Interviewer: The target is DUMP phosphatase from Gammaproteobacteria: MLKEWDWILFDADDTLFHFDAYAGLQRLFQQYDVVFSADDYQEYQSVNKPLWVEYQNGAITALQLQHQRFQGWADRLNVTPLDLNNGFLSAMAELCLPLTGAVNLLNSLKGNVKMGIITNGFTALQQIRLERTGFLDYFDLLVISEQVGHAKPHPAIFDHALEKMGNPSRERVMMVGDNPDSDILGGMRAGLATCWLNADNRPLPDGITPTWQVATLQELEEILIA

The starting nanobody, numbered sequentially along its chain, is: QVQLQESGGGLVQPGSSLRLSCAASGFNFDLSWMHWVRQAPGKGPEWVSSIDNESIFKNYATSVKGRFSISRDNPSKTLYLQMNSLRPEDSAVYYCARRELYSVKSSVDALDYRGQGTQVTVSS

The predicted pose of the binder on its target:
């Protein structure tokens, strides 16, 4: 199976790394003597999620997203939104852990298949997380949406990644991710093979037909090395 | 065209301070991690310090930690290195660098430095 692939692209958040935003926000707000509750997290997400939609649609920049999601809390605490965002990103980098099975999968692929990351996440987090987890030397390509100017599932970010790969045959490239509406849809539109990491056993969304569906990265490893 | 121009080096005595500057153009400086690398005569390049695009994460080589301070000014597209308590072993040509976009291997090998550098000489 490994000989069938030239490249495997991975999403970062909730594919290679746990992205526990609630824990990160709790750690951030503890510095301000705030006990950040589950209700606070729901309120945060009521602001954050629509901003991510605007970002993915090109209506706002990544910097505008990062600023605006913290405006309400910054006003309450009499600090800047950037102070809160920077503390949040620092907390997320400190809490960064590989997903279960990620280390083993990457070790099985290293030297046999070229690997890349394609992420809608922010530039500041990518380098530091790869360094702290020891993953830096596994990857040949890192594609970040704010640097490209287009977010997943937009075809332009996938076309950009493929160009940087040297325009391989698209059927020899796999996209692996947890988000069907960005990772799998974007990979399908780009003509790539797709693997949906569906840890929560969610039903398949309408119009999404991944090549594989796995619950764990270990299952993906077993498919690839078979 | 990527351009990196270092300045601020000189000949100083041990214990002195210097502030290096790097003027950057031809790439998106505001979305790039930036780095300082130094090279002493007859030695390979040595990573010194790194800073992310938002100045959230600052990292230093063990040999300079506590003495050097990295900073940047995104409006002016300028990277800085404040070097305090300079030692003879800090003598080198200092280069600023960006991480080569989408090319990753060892930390030094992934850095794209193409300026002339600035000479720092610390001697009594």
């Amino acid at each position: 199976m490994l000989k069938e692939w030239d490249w495997i692209l991975f999403d970062a958040d909730d594919t290679l790394f746990h992205f526990d935003a609630y824990a990160g926000l709790q750690r951030l707000f503890q510095q301000y003597d705030v006990v950040f509750s589950a209700d606070d997290y729901q309120e945060y997400q009521s602001v954050n999620k629509p901003l991510w939609v605007e970002y993915q649609n090109g209506a706002i920049t990544a910097l505008q997203l990062q600023h605006q999601r913290f405006q309400g809390w910054a006003d309450r605490l009499n600090v800047t939104p950037l102070d809160l965002n920077n503390g949040f990103l620092s907390a997320m980098a400190e809490l960064c852990l590989p997903l279960t099975g990620a280390v083993n999968l990457l070790n099985s692929l290293k030297g046999n298949v070229k690997m890349g990351i394609i992420t809608n996440g922010f530039t500041a987090l990518q380098q530091i997380r790869l360094e702290r987890t020891g993953f830096l030397d596994y990857f040949d390509l890192l594609v970040i949406s704010e640097q490209v100017g287009h977010a997943k599932p937009h075809p332009a970010i996938f076309d950009h990644a493929l160009e940087k790969m040297g325009n391989p045959s698209r059927e020899r490239v796999m996209m692996v991710g947890d988000n069907p509406d960005s990772d799998i849809l974007g990979g399908m539109r780009a003509g790539l093979a797709t693997c949906w990491l569906n840890a929560d056993n969610r039903p398949l969304p309408d119009g999404i037909t991944p090549t594989w569906q796995v619950a764990t990265l270990q299952e993906l490893e077993e498919i690839l090395i078979a | 065209q990527v351009q990196l121009q270092e300045s601020g080096g000189g000949l100083v005595q041990p214990g002195s301070s210097l502030r290096l500057s790097c003027a950057a153009s031809g790439f998106n400086f505001d979305l790039s991690w930036m780095h300082w690398v130094r090279q002493a005569p007859g030695k390979g390049p040595e990573w010194v310090s790194s800073i992310d695009n938002e100045s959230i994460f600052k990292n230093y080589a063990t040999s300079v930690k506590g003495r050097f301070s990295i900073s940047r000014d995104n409006p002016s597209k300028t990277l800085y290195l404040q070097m305090n308590s300079l030692r003879p072993e800090d003598s080198a040509v200092y280069y600023c660098a960006r991480r080569e976009l989408y090319s990753v291997k060892s930390s030094v090998d992934a850095l794209d430095y193409r300026g002339q550098g600035t000479q720092v000489t610390v001697s009594s």

Designer: Every structure and binding outcome here is a computational prediction, not a measurement.

Interviewer: On the binder, D52 in CDR2 touches target A124. In CDR3, Y102 lies against target L141, H160 and K164, and the S106 backbone hydrogen-bonds to target D137. Is D52R/Y102H/S106N harmful or helpful to the complex?

Designer: Very harmful, by prediction. No reliable binding pose emerges, and the blame cannot be assigned to any one substitution.

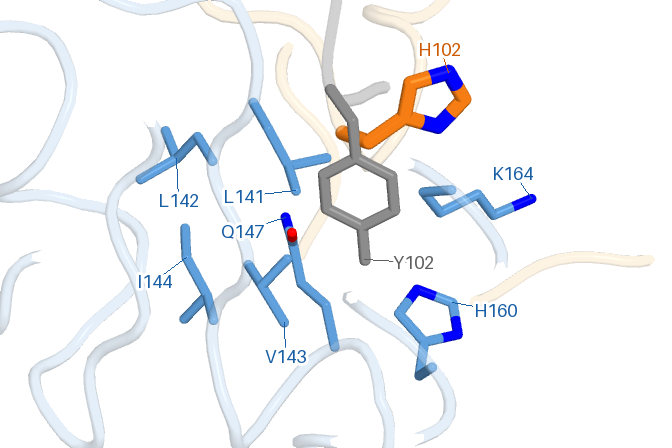
Y102H near target L141, H160 and K164, with the old side chain gray, the new one orange and target residues blue. Dashes in these pictures mark polar contacts in a single prediction; only those that persist from model to model count as bonds in the text.

Interviewer: In CDR2, F57 nestles among target helix residues S90, A93, A124, L125 and I128, while N59 grazes target I128 and E131. Would F57W/N59H make a poorer binder?

Designer: Yes, a far poorer one is predicted, with no dependable placement. Tryptophan may be too bulky for that site, though N59H could also be responsible.

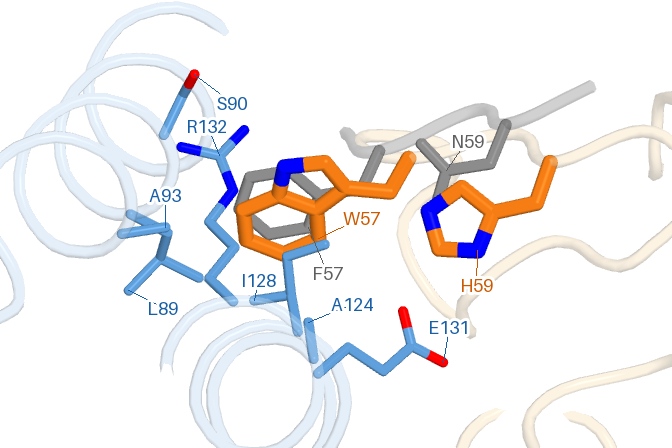
F57W/N59H near target S90, A93, A124, I128 and E131.

Interviewer: L31 in CDR1 rests against target E146 and Q147, its backbone hydrogen-bonding to the latter. Is L31H expected to keep, gain or lose binding?

Designer: It is likely to lose a great deal. The pose is too uncertain to read, but a polar ring may fit poorly where leucine sits.

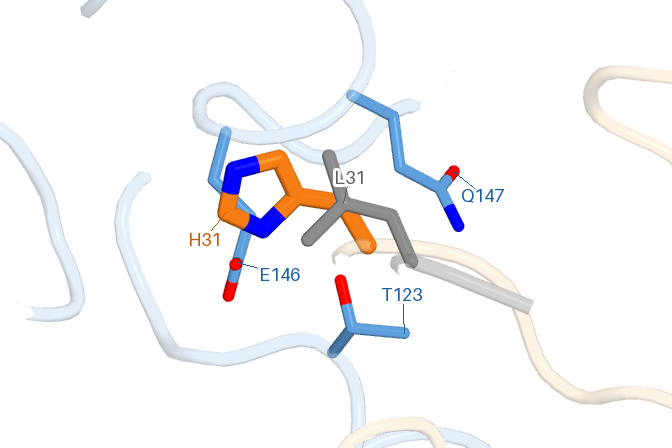
L31H beside target T123, E146 and Q147.

Interviewer: W33 in CDR1 contacts target Q127 and I128. With W33Y, does the binder hold on any differently?

Designer: It is predicted to hold on better, and this becomes the working design. Y33 meets target T123, A124 and Q127 and hydrogen-bonds to the A124 backbone, while binder K105 gains a bond to the backbone of target D137. Tyrosine probably suits this helix by pairing an aromatic surface with a well-placed hydroxyl.

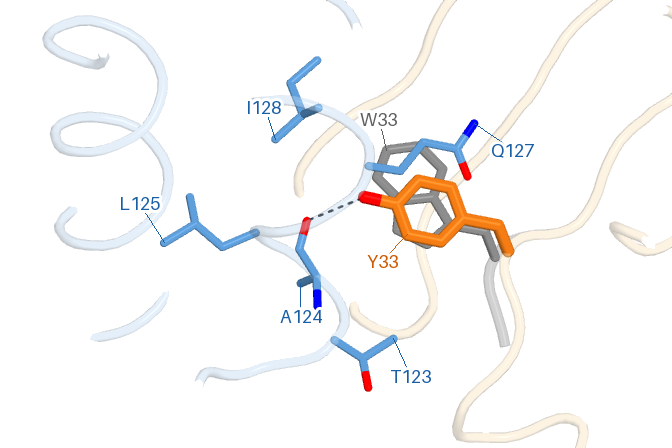
W33Y beside target T123, A124, Q127 and I128.

Interviewer: Alongside those Y33 contacts, binder Y102 hydrogen-bonds to target L142 and H160, and binder K105 forms a salt bridge with target D140. Does Y33N/Y102W/K105L weaken binding?

Designer: Yes, in the prediction. N33 bonds to target Q127, which binder R99 releases. W102 touches target H160 and K164 without hydrogen bonds, and L105 only brushes target F139. The lost polar links plausibly add up.

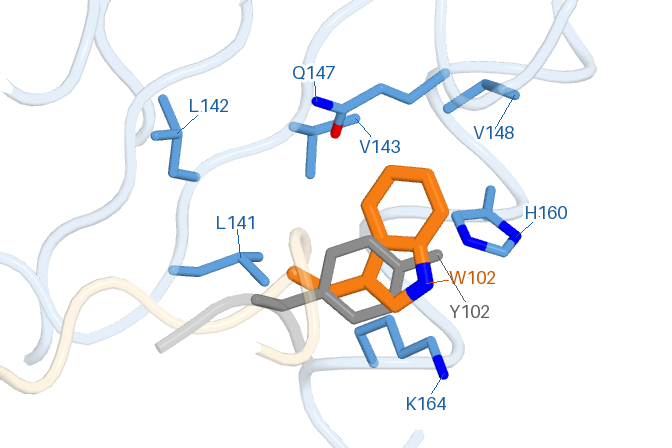
Y102W near target L142, H160 and K164.

Interviewer: E54 in CDR2 skims target Q66, N85, N86 and L89. Is E54R harmful or helpful?

Designer: Helpful, as modelled, so it joins the working design. R54 leans against target A124, and binder L101 gains contact with target Q147. Arginine's reach or charge may matter, but no new salt bridge explains the gain.

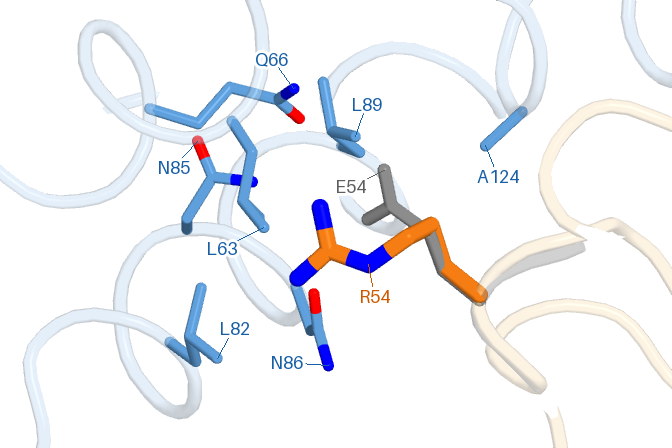
E54R amid target L63, N86, L89 and A124.

Interviewer: S103 in CDR3 has no stable target contact. Suppose S103N were present. Would the binder be poorer?

Designer: No, it is expected to be about as good. Asparagine finds no lasting partner either, which probably explains the indifference. The working design keeps serine.

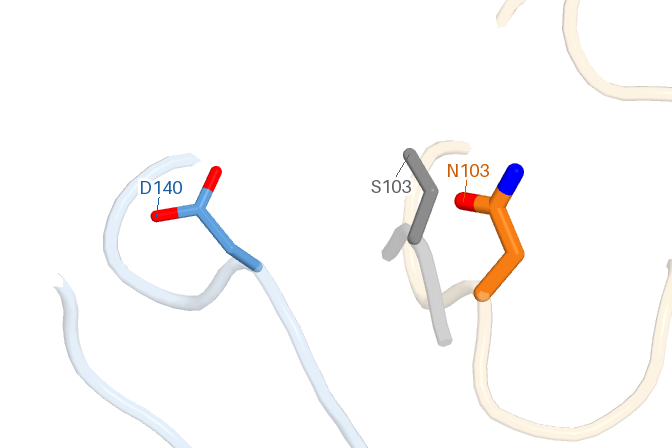
S103N with target D140.

Interviewer: Binder L101 touches target Q147, and binder Y102 now touches target L141 and K164. Should L101E/Y102G keep, gain or lose binding?

Designer: A large gain is predicted, and both substitutions carry forward. E101 hydrogen-bonds to target H160 and engages target K164 through a salt bridge and a backbone hydrogen bond. G102 pairs backbone to backbone with target strand residue L142. Binder S106 also shifts from target L136 and D137 to Q127. Removing the ring may let glutamate reach its partners, though the two effects are not separated.

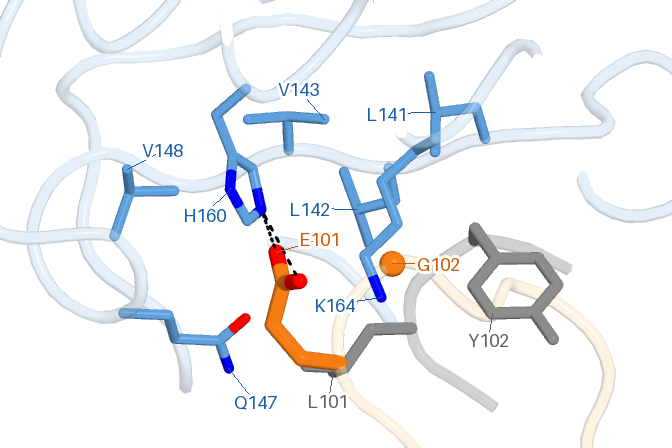
L101E/Y102G beside target L142, H160 and K164.

Interviewer: Binder S103 now just reaches target L142. Does swapping in S103T change the hold?

Designer: Not really, by prediction, so serine stays. Threonine makes the same marginal contact. Hydrogen bonds appear from binder Y33 and N59 to target Q127 and E131 respectively, without evident benefit.

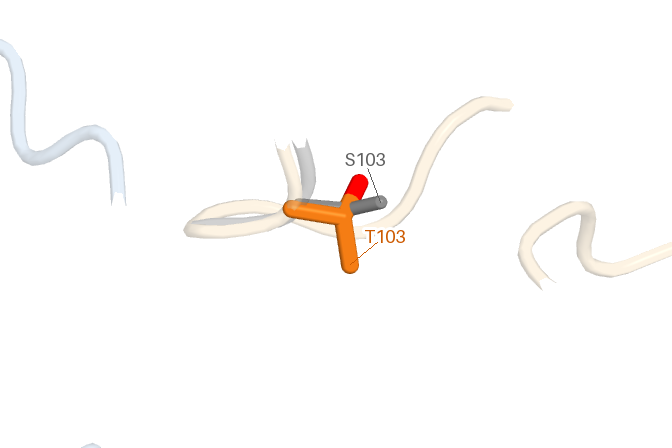
S103T, with no target residue close enough to draw.

Interviewer: Binder Y33 bonds to target A124, F57 occupies its site between the target's helices, and R99 in CDR3 bonds to target Q127. Does Y33W/F57H/R99Y weaken binding?

Designer: Yes, predicted binding falls. W33 touches target Q127 but lacks the bond to A124, H57 retains only target I128, and Y99 has no steady partner. Thinner packing and lost hydrogen bonds probably both contribute.

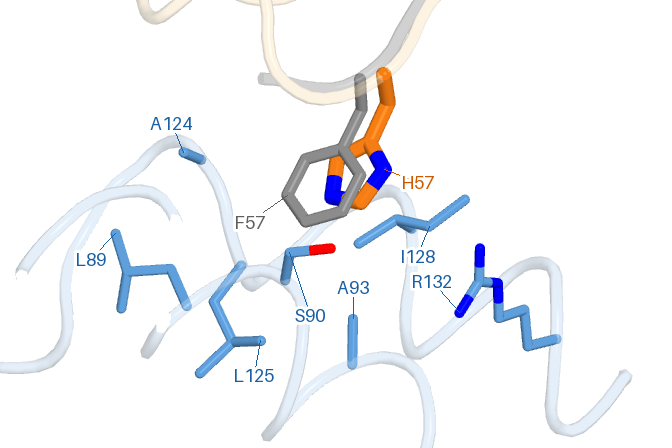
F57H near target S90, A93, A124 and I128.

Interviewer: S32 in CDR1 makes no persistent contact, while binder S106 bonds to target Q127. Does S32T/S106R harm or help?

Designer: Neither. It is modelled as roughly neutral and is not kept. R106 forms a salt bridge with target E131, but binder R99 loses its bond to target Q127, and binder V104 leaves target L136 and L141. These changes may cancel out.

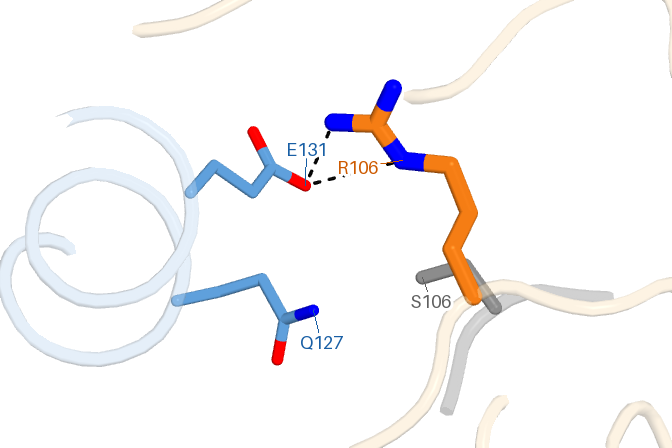
S106R near target Q127 and E131.

Interviewer: Suppose that unengaged serine became aspartate, S32D. Would the binder be poorer?

Designer: Yes, it is predicted to be. D32 scarcely reaches target Q147, and binder E101 loses its packing against target H160. A negative charge may be unwelcome close to E101 or target E146.

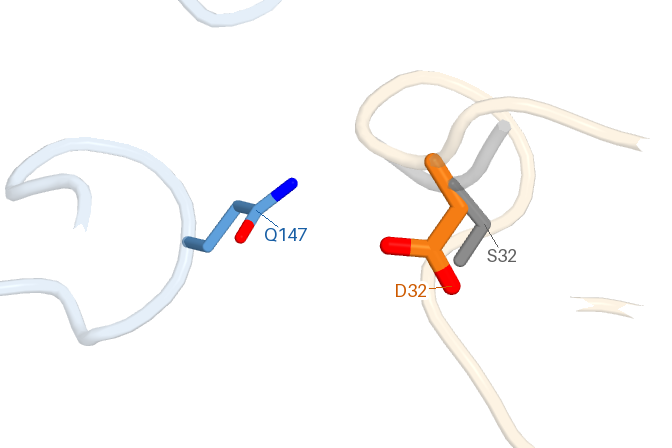
S32D beside target Q147.

Interviewer: Binder R99 and S106 both bond to target Q127, while A110 in CDR3 has no regular partner. Is R99Q/S106R/A110D expected to keep, gain or lose binding?

Designer: It is likely to gain, and all three enter the working design. Q99 keeps the bond to target Q127, which the backbone of binder K105 now also reaches. R106 lies along target L136 and D137, bonds to the F139 backbone and forms a salt bridge with D140. Binder D110 stays unengaged. R106 looks useful, but it brings no gain alongside S32T, so its value may depend on its companions.

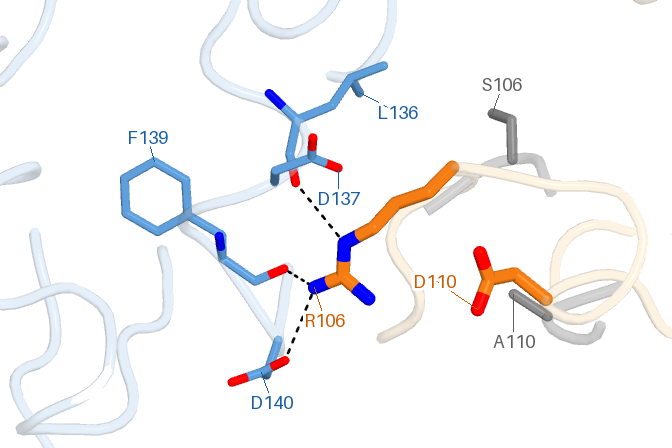
S106R/A110D near target L136, D137, F139 and D140, with the old binder laid onto the new pose.

Interviewer: Binder G102 pairs with the backbone of target L142, which binder S103 lightly contacts. Does G102Y/S103T alter the hold?

Designer: Yes, the predicted hold loosens. Y102 keeps the backbone pairing and engages target H160 and K164, while T103 remains peripheral. Binder E101 loses its hydrogen bonds to both H160 and K164, suggesting that tyrosine competes with it.

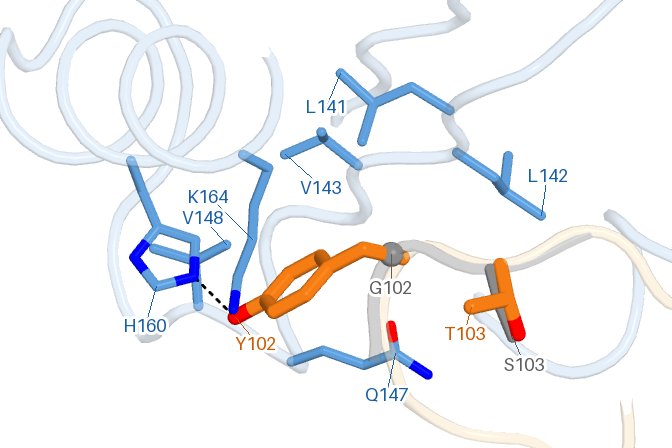
G102Y/S103T near target L142, H160 and K164.

Interviewer: Does G102N, at that same backbone-paired glycine, weaken binding?

Designer: It does, as computed. N102 also preserves the bond to target L142 and contacts H160 and K164, while binder E101 again loses target H160. This single substitution supports the idea that a side chain here displaces the glutamate.

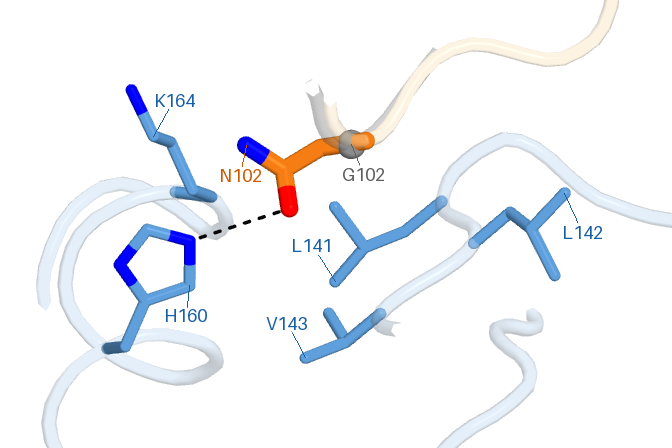
G102N beside target L142, H160 and K164.

Interviewer: Which design is best overall?

Designer: The one carrying W33Y/E54R/R99Q/L101E/Y102G/S106R/A110D, which has a confidently modelled interface and is predicted to bind far better than the start: QVQLQESGGGLVQPGSSLRLSCAASGFNFDLSYMHWVRQAPGKGPEWVSSIDNRSIFKNYATSVKGRFSISRDNPSKTLYLQMNSLRPEDSAVYYCARQEEGSVKRSVDDLDYRGQGTQVTVSS

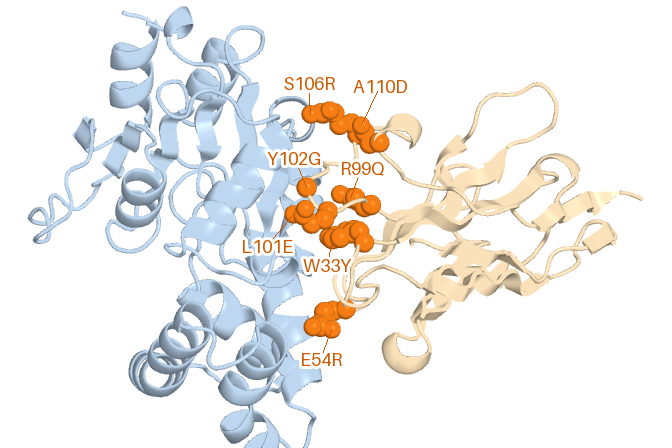
The final complex, with the target pale blue, the binder pale orange and side chains that differ from the start as orange spheres.

Interviewer: What does this target want from a binder?

Designer: Against the target's helices, the predictions favor leucine at binder position 31 beside target E146 and Q147, tyrosine at 33 to bond with target A124, and phenylalanine at 57 between target A93 and I128, although F57 is only replaced in combinations. Arginine is preferred to glutamate at 54, where it ends up against target L63.

In CDR3, they favor a hydrogen-bonding side chain at 99 for target Q127, and glutamate at 101 for target H160 and K164, with glycine at 102 apparently leaving it room. Binder V104 supplies nonpolar contact with target L130, L136 and F139. Arginine at 106 reaches target D140 when accompanied by binder Q99 and D110.

They argue against histidine at binder position 31, aspartate at 32, and side chains at 102 that compete with E101. Position 103 tolerates asparagine or threonine but gains nothing from either.